Scientist: The target is a methyltransferase from Legionellaceae, and the binder is a nanobody. What surface does it cover?

Target: MFFHLSSEKEIKSELLKCFNSLEEGGCLFIINGNKNLYTKNYTSVQGQGIPPDKDGDLTKIKLLNIDCEVEDYYWSADFIIKVAQSIGFIHVDTHMPLGTEQDPIDYKDETNHPPYYYIALKKNG

Starting binder: QLQLVESGGGLVQAGGSMRLSCAASRNIIYYGVGWHRQAPGKQRELVAKISNGKISYADSVKGRFTISRDNTKNTVYLQMNSLKVEDTAVYYCAAGLGFPYLVYWGQGTQVTVSS

Colleague: Mostly loops, especially the target's stretch from P97 to Y107, along with neighbouring strand residues Y116 and Y118. Numbering runs sequentially along each chain, without an antibody scheme. However plausible, all the structures and binding effects here are predictions, not measurements.

Scientist: In the binder's CDR3, G98 grazes target I105 and Y107, while V103 rests on target D103 and P104. Is G98H/V103F deleterious to binding?

Colleague: Yes, severely, in the prediction, and no reliable bound structure emerges. Both substitutions add bulk beside the target loop, so either could cause crowding.

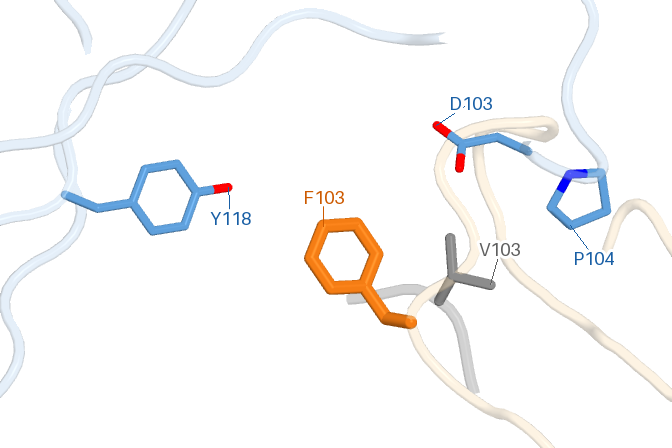
V103F overlaid on the earlier pose near target D103, P104 and Y118, with the old side chain gray, the new one orange and target residues blue. Each close-up shows one of several predicted models, with close polar atoms joined by dashes; some don't hold up in repeat predictions, and the text doesn't count them.

Scientist: Binder F99 nestles among target P97, L98, G99, Y107, E110, P115 and Y116, its backbone bonding to S44. Binder P100 contacts target Y116 and Y118. What happens to affinity with G98N/F99V/P100L?

Colleague: Predicted affinity falls sharply, leaving the binder's placement uncertain. Replacing a glycine, an aromatic ring and a proline together may reshape the CDR3 tip.

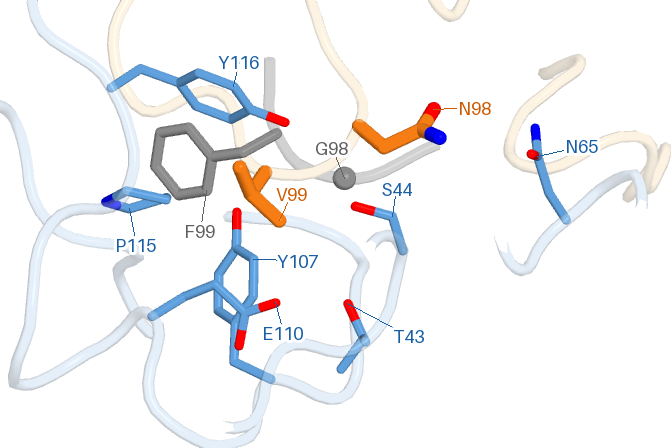
F99V and G98N near target S44, Y107, E110 and Y116.

Scientist: Binder S51, in CDR2, lies against target I105 and D106 and hydrogen-bonds to the D106 backbone. Does the S51N/G98L variant hold on more tightly?

Colleague: Seemingly not; its modelled grip is far looser, with no convincing complex. Both small residues may occupy spaces too tight for their replacements.

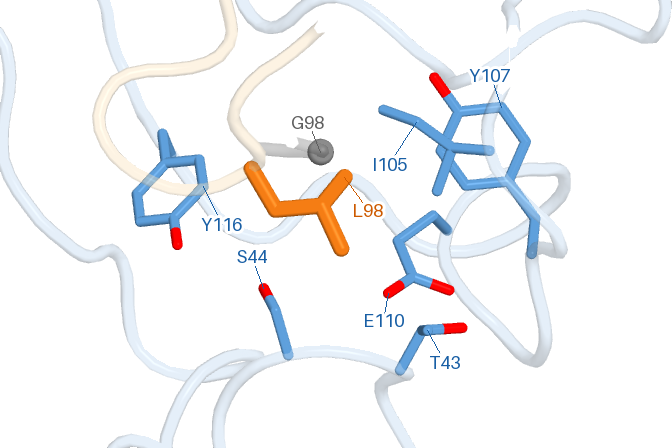
G98L near target T43, S44, I105 and Y107.

Scientist: Is F99V/V103I deleterious? It changes the binder's ring beside target Y116 and its valine on target D103 and P104.

Colleague: No, it is predicted to be advantageous, and it replaces the start as the incumbent. V99 keeps only target Y116, but binder P100 gains target L98 and G99, and binder Y30 reaches target N65. I103 keeps the valine's partners and may cover them better with its extra carbon. Neither substitution can be credited alone.

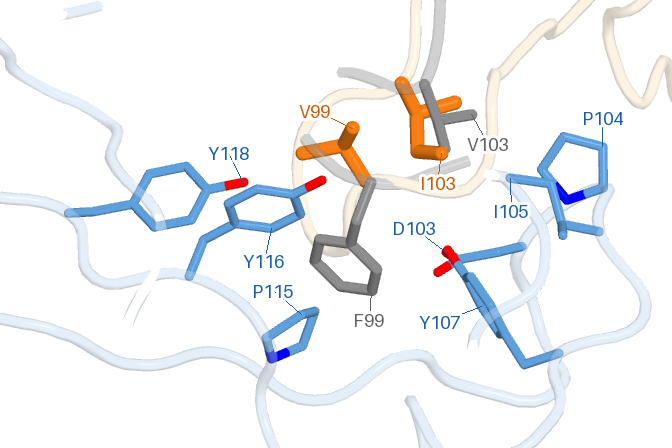
F99V and V103I with target D103, P104, Y107 and Y116.

Scientist: Binder S56 has no lasting contact, G96 skims target P104 and I105, and V99 leans on target Y116. What does S56K/G96A/V99F do to affinity?

Colleague: Computed affinity falls. K56 forms salt bridges with target E101 and D106, and A96 packs against P104 and I105. However, F99 meets target M1, I31 and Y116 instead of its former pocket, and binder Y101 loses target Y118. A displaced CDR3 tip may outweigh the gains.

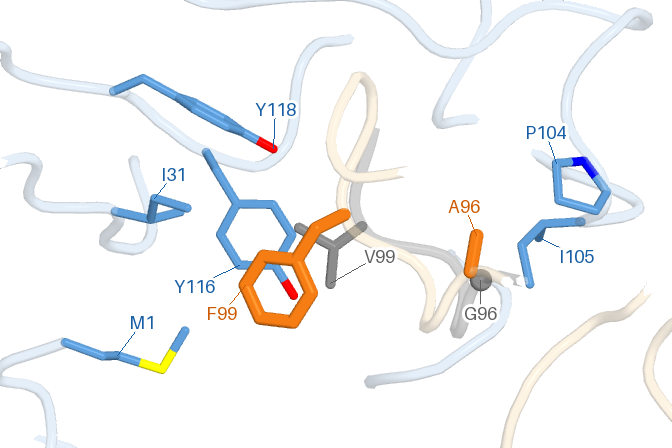
V99F and G96A with target M1, I31, P104, I105 and Y116.

Scientist: In CDR1, binder G32 lightly touches target P104 and I105, and binder V33 brushes target P104, while binder S51 bonds to target D106. Does G32H/V33G/S51A grip more tightly?

Colleague: Apparently not; predicted binding is much weaker, without a dependable pose. Alanine lacks serine's hydrogen-bonding hydroxyl, histidine may crowd the loop, and glycine could loosen CDR1.

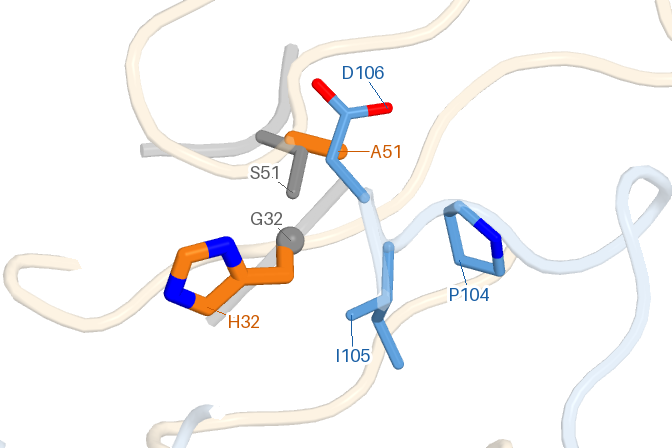
S51A and G32H overlaid on the earlier pose beside target P104, I105 and D106.

Scientist: Is S56K/V99P harmful, changing the binder's unengaged serine and its valine on target Y116?

Colleague: Yes, it is predicted to be very harmful, and no trustworthy complex results. Proline restricts the backbone, so placing one directly before binder P100 may distort the tip.

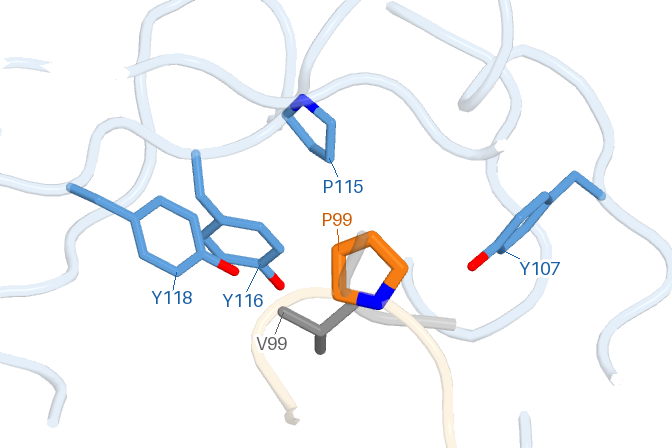
V99P near target Y107, P115, Y116 and Y118.

Scientist: Binder L102 only brushes target I31 and Y118. With G96 still skimming the target loop and V99 on target Y116, how does affinity respond to G96A/V99F/L102P?

Colleague: Predicted affinity rises, and this becomes the incumbent, retaining I103. A96 presses on target P104 and I105, while F99 regains its original pocket and its bond to target S44. Binder V33 and H36 engage target P104, and binder K49 bonds to the target's D103 backbone, although the contacts gained earlier by Y30 and P100 disappear. P102 has no steady partner. Since G96A/V99F fared worse alongside S56K, the proline may help by shaping CDR3 to seat the ring.

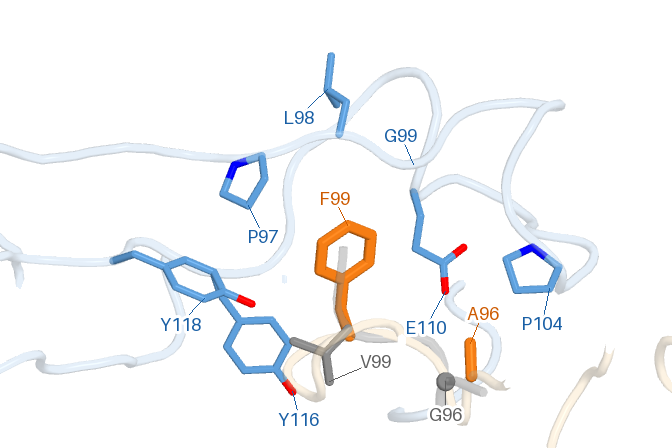
V99F and G96A with target P97, L98, P104, E110 and Y116.

Scientist: Neither binder Y31 nor I55 touches the target consistently. Does the Y31N/I55P variant hold on more tightly?

Colleague: Seemingly not; its modelled grip stays similar, and the incumbent stands. Neither new residue engages the target, which probably explains the tolerance.

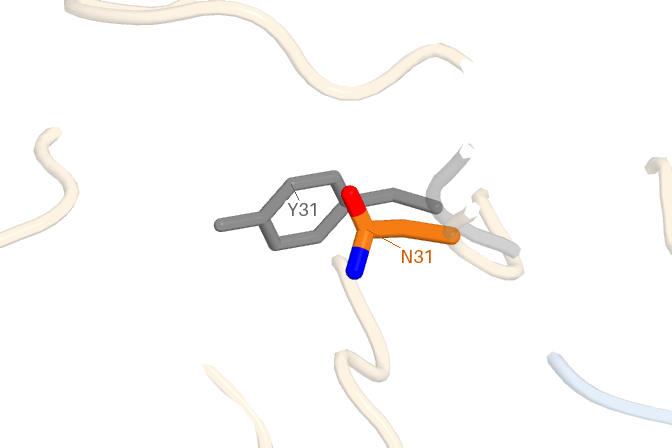
Y31N, with no target residue close enough to draw.

Scientist: Binder I50 grazes target P104, and I103 sits against target D103 and P104. Is I50V/I103W deleterious?

Colleague: Yes, strongly so by prediction. Both positions keep their partners, binder H36 loses target P104, and binder K49 gains a bond to target I105. These contacts hardly explain so large a drop, though tryptophan may be too bulky.

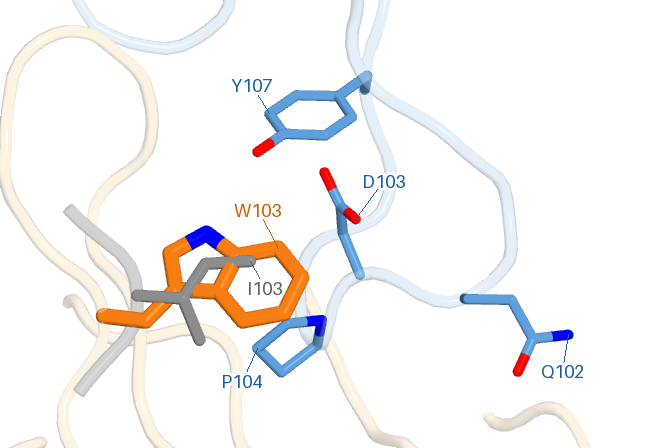
I103W with target Q102, D103, P104 and Y107.

Scientist: Binder L97 skims target S44, N65 and I105, and G98 skims S44, I105 and Y107. Binder S51 holds the target's D106 backbone. What happens with S51N/L97G/G98H?

Colleague: Expected affinity drops steeply. N51 bonds to target D106 but no longer to its backbone. H98 bonds to target T43 and packs against T43, S44 and I105, while binder F99 loses its S44 bond. The new contacts probably come at the expense of a better fit.

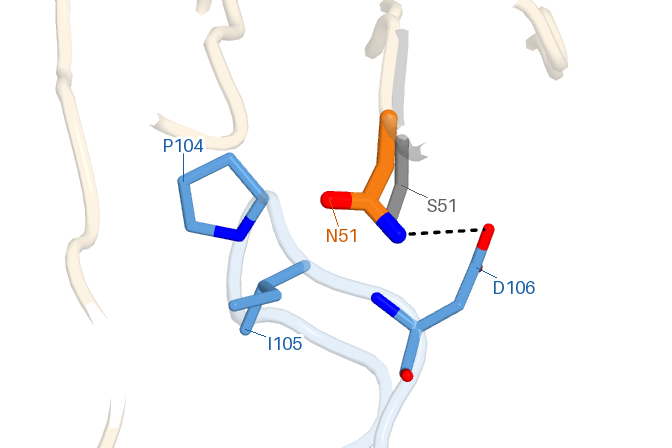
S51N beside target P104, I105 and D106.

Scientist: Does L97H/F99L tighten the hold, changing that lightly engaged binder leucine and the ring in the pocket?

Colleague: It seems not; the computed hold loosens greatly. H97 just reaches target I105. L99 retains target L98, E110, P115 and Y116 but loses P97, G99, Y107 and the S44 bond. Poorer filling may matter in this CDR3, but valine appeared here in an earlier improvement, so size alone is no explanation and H97 may contribute.

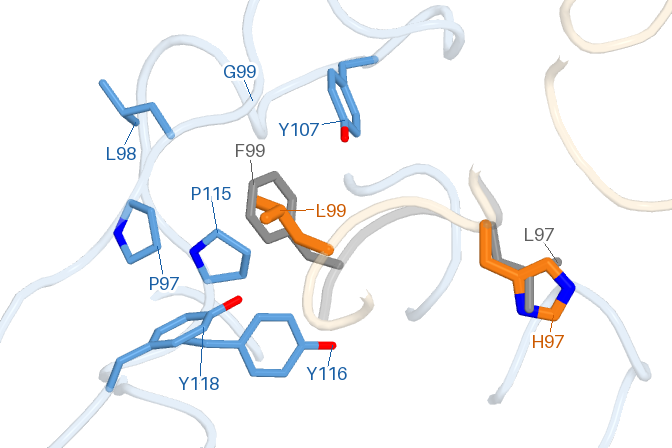
F99L and L97H with target P97, L98, Y107 and Y116.

Scientist: Binder A94 rests on target P104. Is S51R/A94K/F99Y deleterious, given that it also alters the serine on target D106 and the pocket ring?

Colleague: Yes, predicted binding suffers badly, with no credible bound arrangement. Two long, charged side chains replace small ones against the loop, and tyrosine adds a hydroxyl that may lack a partner. Any could be responsible.

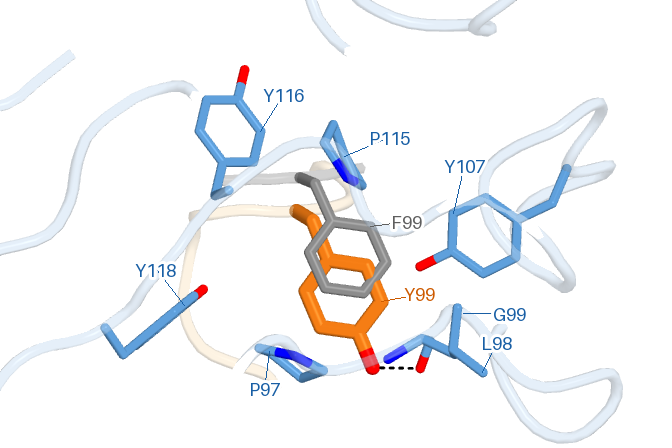
F99Y near target P97, L98, Y107, P115 and Y116.

Scientist: Binder G34 makes glancing contact with target P104, as G98 does with target S44, I105 and Y107. What happens to affinity when G34E/G98A is introduced?

Colleague: Modelled affinity plunges, and the pose is unresolved. Glutamate may bury a charge near target P104, while even alanine might disturb a turn that needs glycine.

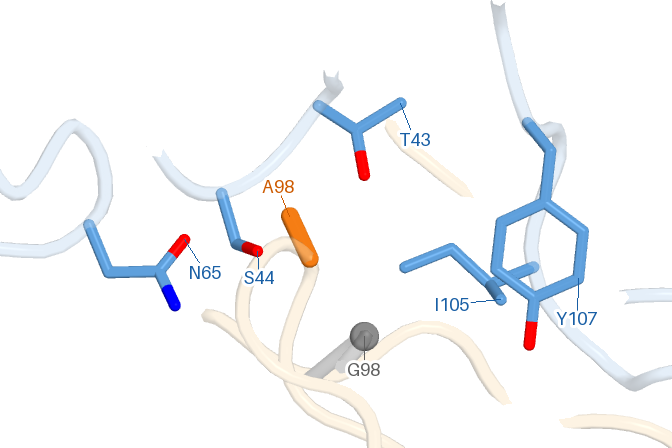
G98A overlaid on the earlier pose near target T43, S44, I105 and Y107.

Scientist: Binder S56 remains unengaged, and L97 lightly meets target S44, N65 and I105. Does S56K/L97I hold on more tightly?

Colleague: Seemingly not; the predicted grip is about the same, so the incumbent stays. K56 forms a salt bridge with target E101, I97 grazes target I105, and binder H36 loses target P104. A surface salt bridge may scarcely repay the cost of displacing water.

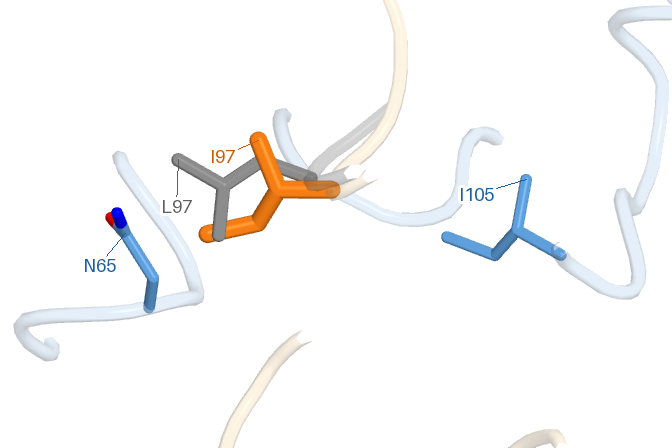
L97I beside target N65 and I105.

Scientist: Binder S51 bonds to target D106, which binder K54 brushes, and A96 lies on target P104 and I105. Is S51R/K54Y/A96W deleterious?

Colleague: Yes, the predicted loss is large, and the binder cannot be placed reliably. Arginine and tryptophan probably overfill spaces suited to serine and alanine.

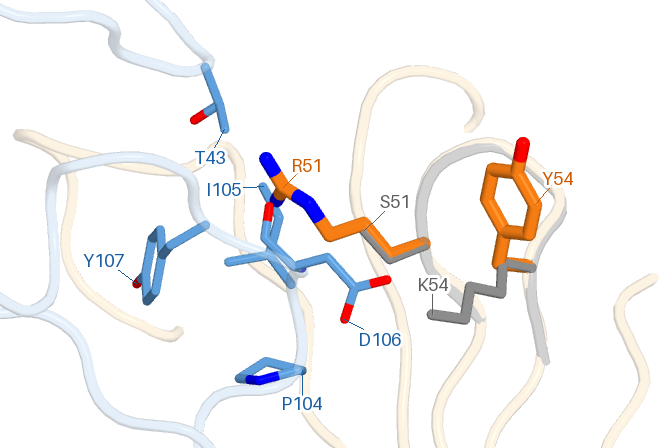
S51R and K54Y overlaid on the earlier pose near target P104, I105, D106 and Y107.

Scientist: Which design ranks best overall?

Colleague: The incumbent carrying G96A/L102P/V103I relative to the start, with F99 restored. It is predicted to bind far better than the starting binder, through a confidently modelled interface.

Its sequence: QLQLVESGGGLVQAGGSMRLSCAASRNIIYYGVGWHRQAPGKQRELVAKISNGKISYADSVKGRFTISRDNTKNTVYLQMNSLKVEDTAVYYCAAALGFPYPIYWGQGTQVTVSS

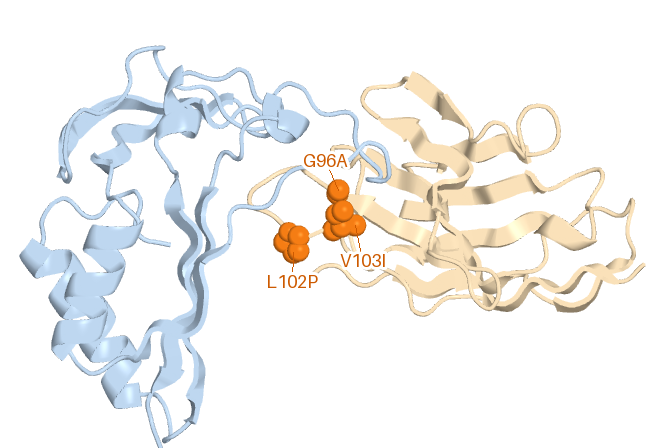
The whole final complex, with the target pale blue, the binder pale orange and side chains that differ from the start as orange spheres.

Scientist: So what does this target want from a binder?

Colleague: The predictions favor a close fit around the target's Q102 to D106 loop. Binder V33, H36, L46, K49 and S51 supply hydrogen bonds, and K49 pairs its charge with target D106. Alanines at binder 94 and 96 and a medium-sized aliphatic residue at 103 enclose target P104. At the binder's CDR3 tip, the favored combination is G98, a pocket-filling F99, P100 against target Y116 and Y118, and P102, probably for shape.

They disfavor replacing binder S51 or G98, adding bulk or charge at 32, 34, 94 or 96, and putting aromatic rings at 103 or proline at 99, although each warning rests on variants with several substitutions. An added salt bridge from binder 56 brings no evident predicted gain, so the close fit deserves priority.